# Varying a minibinder against a halobacterial DUF7344 protein

The target was a DUF7344 domain-containing protein from Halobacteria.

Target sequence: MNEGPFAFDTVLDLCGDTHRRIVLAVLAEEQRPLTVNDLTRTILTHNHHTAVTEASEGMLTEIRSSLYDTHIPKLESAGVIDYDPERKLVEPTEQFDRLQPHLSAILGIDPNLDDSIEL

Starting binder sequence: SNYFNITKEEARAKLLAQAEKVRIDAGLDDPLFFVEVAIKFFQVDLKTLTDPKEIKGIKTRLEVAQEVKAELEAQ

The predicted pose of the binder on its target:
Amino acid sequence: MNEGPFAFDTVLDLCGDTHRRIVLAVLAEEQRPLTVNDLTRTILTHNHHTAVTEASEGMLTEIRSSLYDTHIPKLESAGVIDYDPERKLVEPTEQFDRLQPHLSAILGIDPNLDDSIEL
Amino acid sequence: SNYFNITKEEARAKLLAQAEKVRIDAGLDDPLFFVEVAIKFFQVDLKTLTDPKEIKGIKTRLEVAQEVKAELEAQ
């Protein structure tokens, strides 16, 4: 009963990466399942200030590789998303919803997220 | 493991250890941003907690984070 929640360590670890914070922000704003392509577009727009049609293939490959190899696995391991690899669909979980007040407060101080995150 | 029953010395050690873990694992080499994230986390907890022992523990963690932030800003 006196043990603290694991939420502190989890939230701080998840919020350590700029691309991962953008993913968390768009999931919090949209509150629905998003595809890996949706997440890629959001990262391009808000971190690289680039439209999908203007992005180099190397940039797209790097962003997608980081999503598949690092961010989606870390988010899934923390229990904040469910990932469907066949549909390439990322869905926020009940754990995401419970952490959302902390995530919202933290994302509000991120200079890379000064503008609203939209698809 | 007592997240809420914590001294200032323990809170500082845990905060710095987590900062180091995030630096290594995520490549976040921005300790001021990390500490500001921790401050925001604890401030949210204080708005929702009602148990005095839990509130005291989070106030201790918040005070420590604010002290570390001030130290970093003085560099």

Every structure and binding outcome here was computed rather than measured.

## Histidine in place of Phe42, asparagine in place of Val44

The first trial changed the binder's second helix, where Phe42 touched the target's Phe8, and Val44 its Pro101 and His102. The result was a large predicted loss. No reliable pose emerged, perhaps because both nonpolar contacts had turned polar, but neither replacement could be blamed alone. The starting design remained the parent, the best so far.

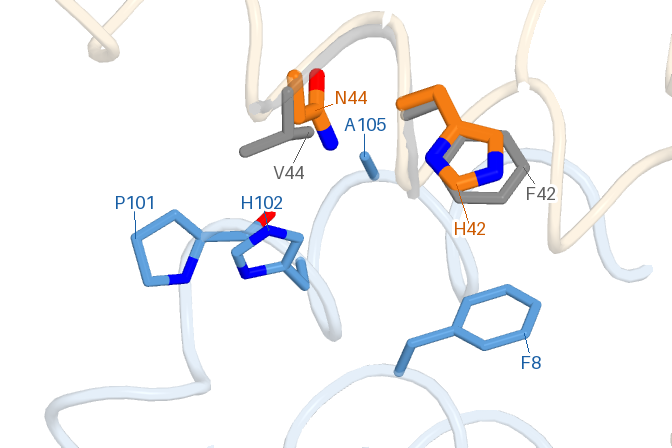
Histidine and asparagine (orange) in place of Phe42 and Val44 (gray), overlaid on the parent's pose near target Phe8, Pro101 and His102 (blue). Each close-up shows one of several predicted models, with close polar atoms joined by dashes; the text counts only contacts that most of the models share.

## Threonine in place of Asp45

The binder's Asp45, on the same helix, hydrogen-bonded to target His102. Threonine was predicted to be neutral and was not kept. It made the same bond, which suggested that the charge was dispensable.

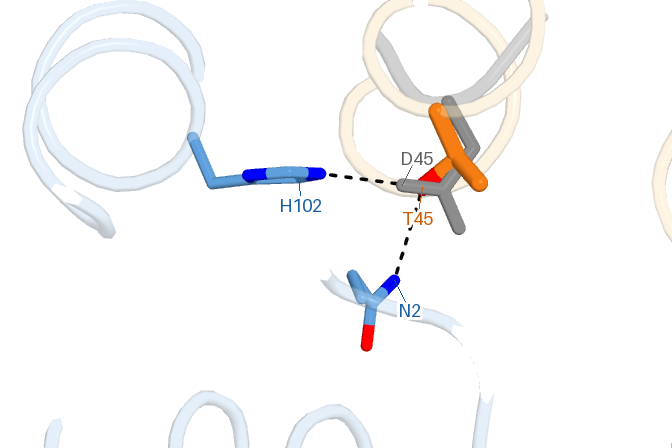
Threonine in place of Asp45, near target Asn2 and His102.

## Aspartate in place of Ala26, phenylalanine in place of Leu28

Neither Ala26, in the binder's first helix, nor Leu28, in a loop, had a steady partner on the target. This variant came out far ahead in the prediction and became the parent.

Both new residues rested against target Gly16, where the lack of a side chain presumably left room, and Asp26 formed salt bridges with target Arg20 and Lys74. Elsewhere, binder Gln18 gained a hydrogen bond to target Asp13. Charge pairing probably contributed, though this trial could not separate the replacements.

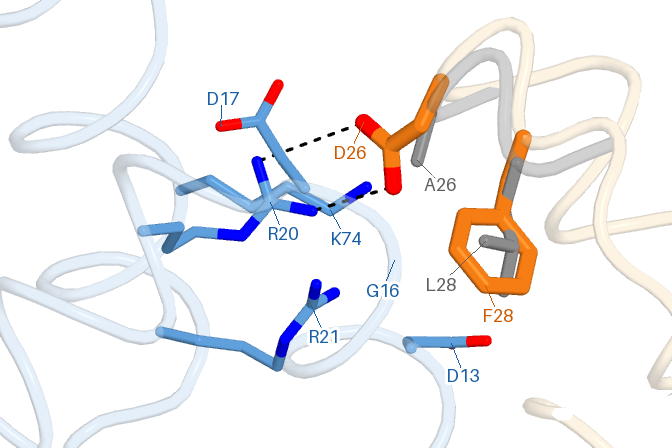
Aspartate and phenylalanine in place of Ala26 and Leu28, near target Gly16, Arg20 and Lys74.

## Methionine in place of Tyr3, isoleucine in place of Phe33

The binder's loop residue Tyr3 lay against target Gly4, Pro5 and Phe8, while its second-helix Phe33 met target Arg21, Ile109 and Asp110. Together, the replacements were expected to hurt badly. The binder shifted, with Met3 touching only target Phe6 and Ile33 only target Ile109, and its salt bridge to Arg20 gave way to one with Arg21. Losing either broad aromatic ring might have been responsible.

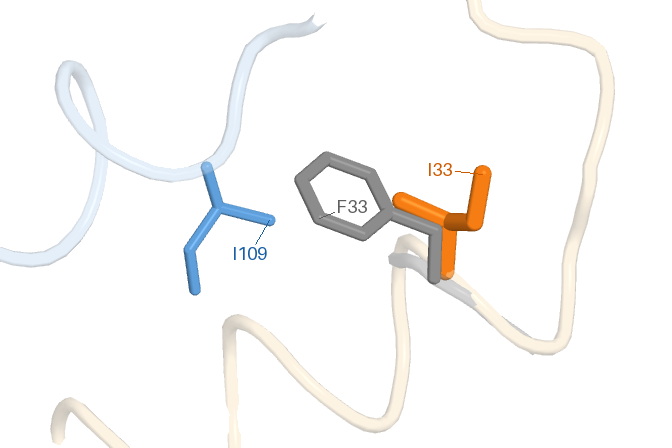
Isoleucine in place of Phe33, near target Ile109, with the parent overlaid on the new pose.

## Glutamate in place of Lys21

On the binder's first helix, Lys21 formed a salt bridge with target Asp13. Reversing the charge was predicted to weaken binding. Glu21 found no lasting partner, binder Gln18 lost its bond to Asp13, and binder Asp26 now sat near that acid. The lysine had probably balanced a negative neighborhood.

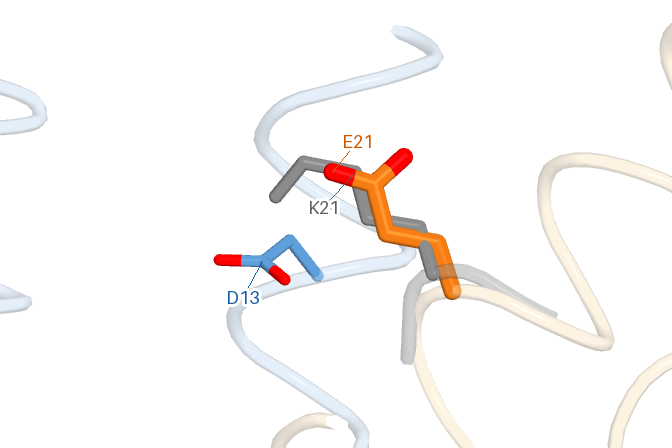
Glutamate in place of Lys21, near target Asp13.

## Phenylalanine in place of Tyr3

This replacement removed just the hydroxyl from the binder's ring beside target Gly4, Pro5 and Phe8. Predicted binding was essentially unchanged, and tyrosine stayed. Phenylalanine kept those partners, so the ring seemed to be doing the work.

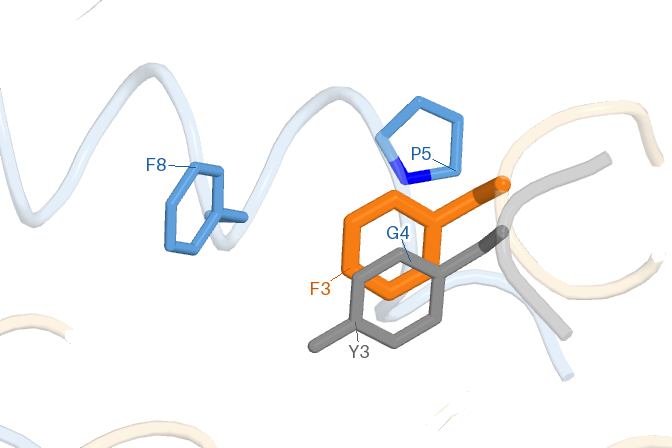
Phenylalanine in place of Tyr3, near target Gly4, Pro5 and Phe8.

## Glutamine in place of Asp45

Back at binder position 45, a longer, uncharged side chain replaced the hydrogen-bond partner of target His102. It was predicted to be strongly deleterious. Glutamine only grazed the histidine. Since uncharged threonine had been tolerated in the earlier parent, the likely problem was length and bonding geometry.

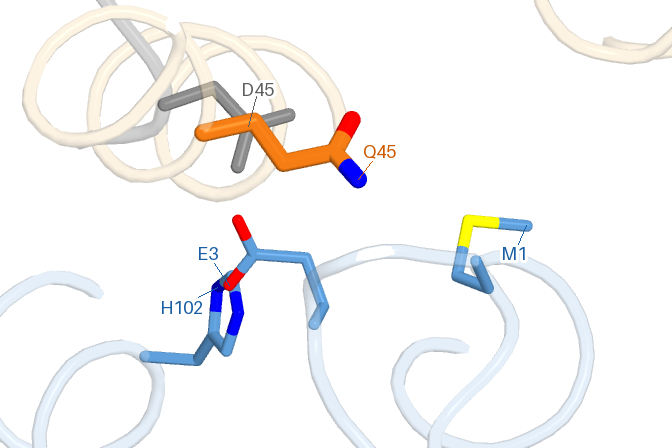
Glutamine in place of Asp45, near target Met1, Glu3 and His102.

## Aspartate in place of Phe33

Here a small acid replaced the binder's ring against target Arg21, Ile109 and Asp110. A large predicted loss followed. Asp33 scarcely reached Ile109, and the pose moved. A carboxylate presumably made a poor neighbor for an isoleucine and another acid.

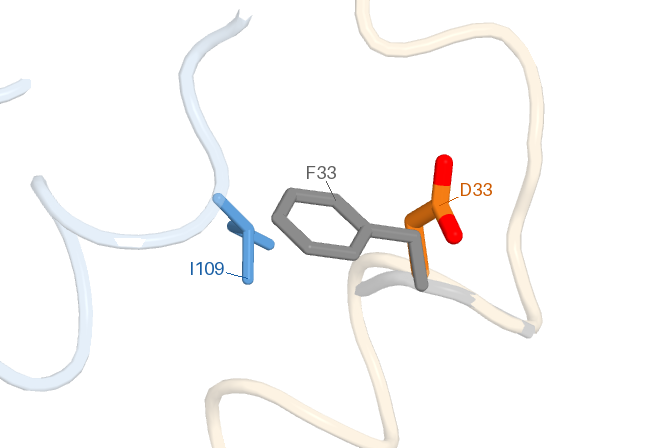
Aspartate in place of Phe33, near target Ile109, with the parent overlaid on the new pose.

## Histidine in place of Asp26

The binder's Asp26 touched target Gly16 and paired with Arg20 and Lys74. Histidine came out far behind in the prediction. There was no trustworthy pose to inspect, but a bulkier, mostly neutral ring was unlikely to preserve those salt bridges.

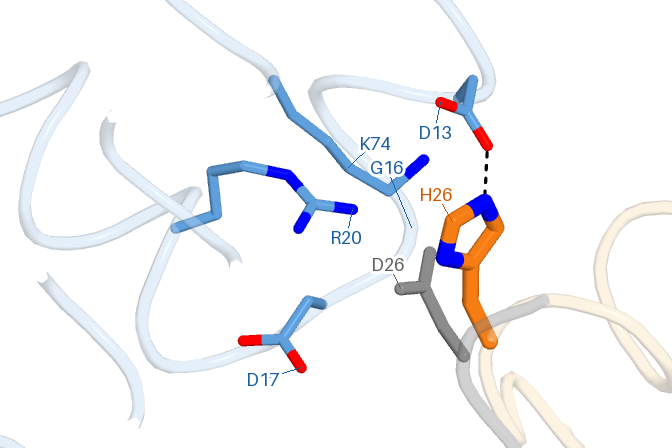
Histidine in place of Asp26, with target Gly16, Arg20 and Lys74.

## Threonine in place of Lys21, alanine in place of Phe33

This trial shortened both the binder's Lys21, paired with target Asp13, and its Phe33, against target Arg21, Ile109 and Asp110. The combination was expected to hurt. Neither new residue held a contact, and the binder shifted. Either loss could have mattered, and the contacts did not explain why this setback was milder than the earlier ones involving Phe33.

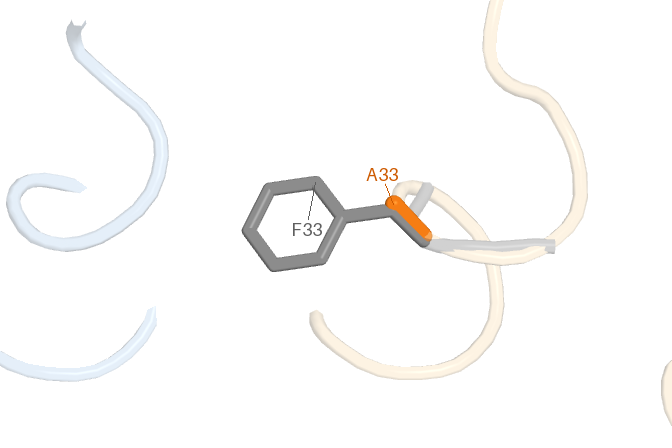
Alanine in place of Phe33, with the parent overlaid on the new pose.

## Tryptophan in place of Asp25

Asp25, on the binder's first helix, only brushed target Lys74. Tryptophan was predicted to weaken binding greatly. It reached target Leu12, Cys15 and Gly16, but the pose changed, and binder Tyr3 left target Gly4 and Pro5. Making room for the large ring apparently cost more than its contacts returned.

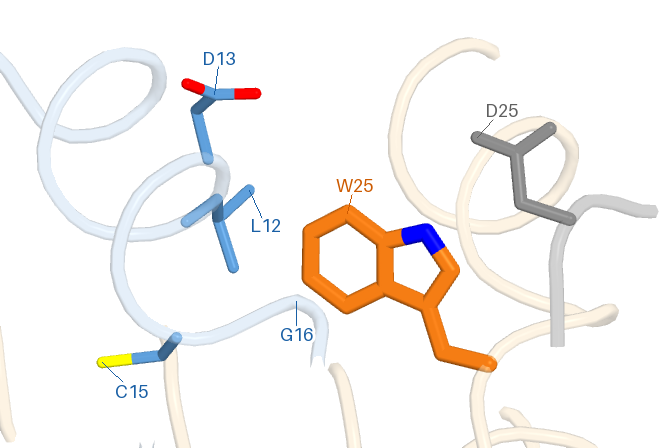
Tryptophan in place of Asp25, near target Leu12, Cys15 and Gly16, with the parent overlaid on the new pose.

## Tyrosine in place of Asp26

Next, an aromatic side chain replaced the binder's acid facing target Gly16, Arg20 and Lys74. The predicted loss was large. Tyrosine still touched Gly16 and hydrogen-bonded to target Asp13, which seemed poor compensation for the missing salt bridges.

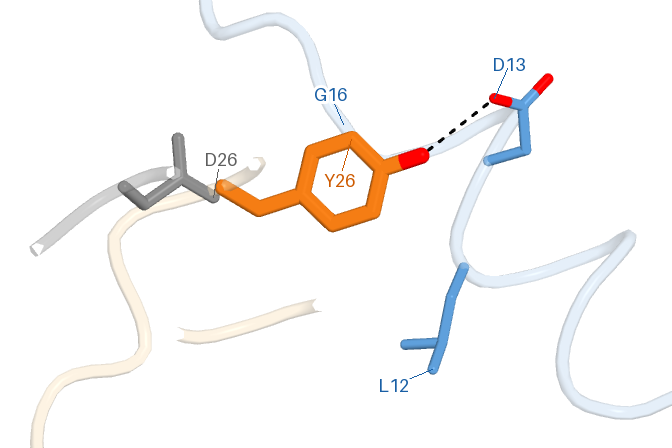
Tyrosine in place of Asp26, near target Leu12, Asp13 and Gly16, with the parent overlaid on the new pose.

## Glutamate in place of Asp26

What about the same charge opposite target Arg20 and Lys74, on a side chain one carbon longer? That came out behind in the prediction. Glutamate kept the salt bridges and the Gly16 contact, but lay near target Asp17. Repulsion, or a poorer fit of the more flexible chain, may have been the cost.

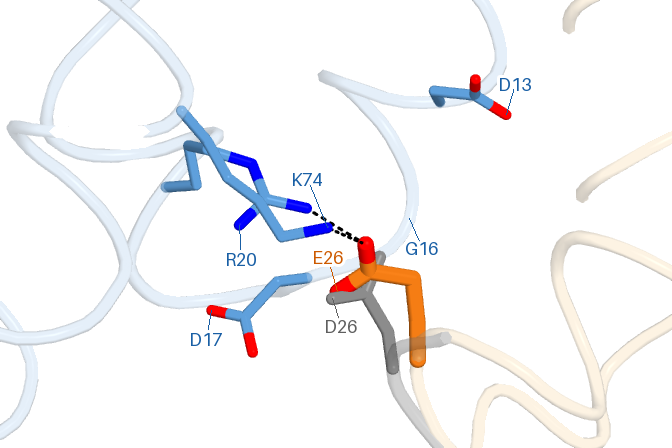
Glutamate in place of Asp26, near target Asp17, Arg20 and Lys74.

## Asparagine in place of Asp26, isoleucine in place of Phe41

The binder's salt-bridging Asp26 changed along with its second-helix Phe41, which nestled among target Ala7, Phe8, Val11, His102 and Ile106. The pair was predicted to be deleterious. Asn26 merely skimmed target Gly16 and Asp17, while Ile41 kept most of the ring's partners, trading Ala7 for Leu12. The lost salt bridges were a plausible cause, though neither replacement was tried alone.

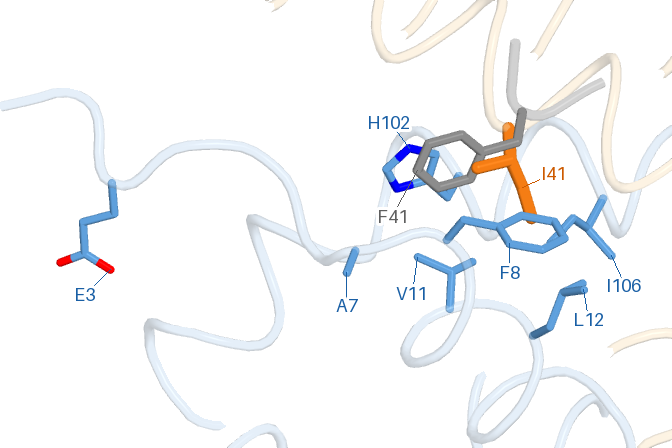
Isoleucine in place of Phe41, near target Phe8, Val11, Leu12, His102 and Ile106.

## Proline in place of Asp26, tryptophan in place of Phe41

The same binder positions changed again, one facing the target's basic pair and the other its nonpolar patch around Phe8. This variant was expected to hurt severely. It could not be placed reliably on the target. Proline might have disturbed the helix while removing the charge, or tryptophan might have crowded the patch.

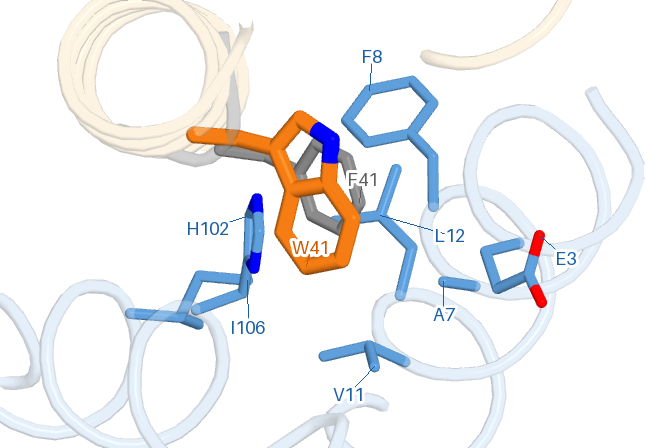
Tryptophan in place of Phe41, with target Phe8, Val11, His102 and Ile106.

## Methionine in place of Val37

Val37, on the binder's second helix, touched target Leu12 and Ile106. Methionine brought a predicted gain and was kept. It held both partners and also reached target Cys15, while binder Phe41 picked up Leu12. The longer, flexible side chain probably filled this nonpolar space better.

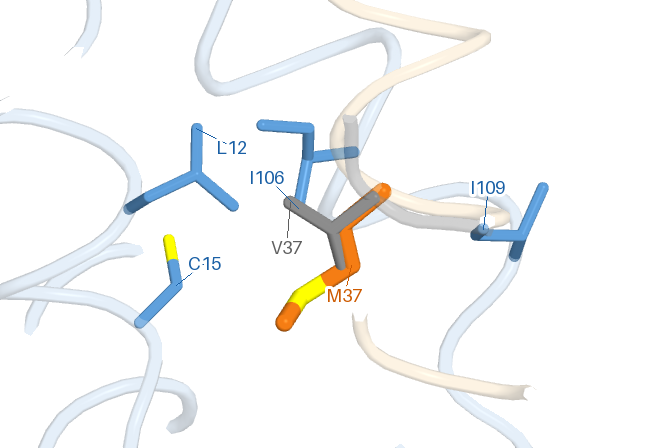
Methionine in place of Val37, near target Leu12, Cys15, Ile106 and Ile109.

## Asp26, Phe28 and Met37 together

The best design carried aspartate in place of Ala26, phenylalanine in place of Leu28 and methionine in place of Val37. It came out far ahead of the start in the prediction, with a confidently modelled interface.

Final binder sequence: SNYFNITKEEARAKLLAQAEKVRIDDGFDDPLFFVEMAIKFFQVDLKTLTDPKEIKGIKTRLEVAQEVKAELEAQ

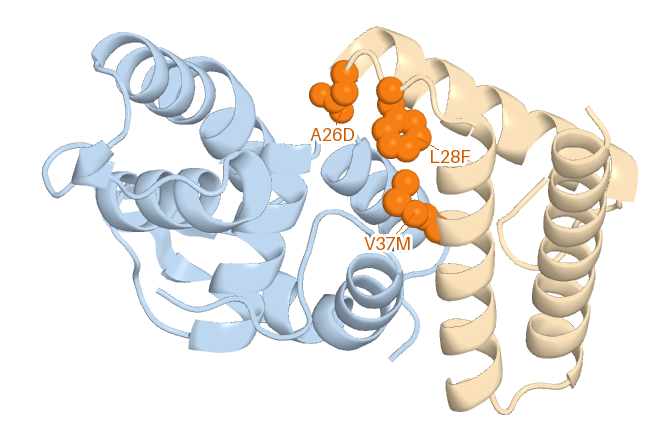
The final complex, with the target pale blue, the binder pale orange, and binder Asp26, Phe28 and Met37 as orange spheres.

So what did this target want? The predictions favored a nonpolar face on the binder: Phe41 against target Phe8 and its neighbors, methionine at 37 reaching target Cys15, and Phe33 over target Ile109. Either tyrosine or phenylalanine served at binder position 3, while Phe28 was never assessed alone.

Around that face, they favored closely matched polar residues: aspartate at 26 for target Arg20 and Lys74, lysine at 21 for target Asp13, and a short hydrogen-bonding side chain at 45 for target His102. They disfavored acids at binder positions 21 and 33, tryptophan at 25, and even modest extra length at 26 or 45.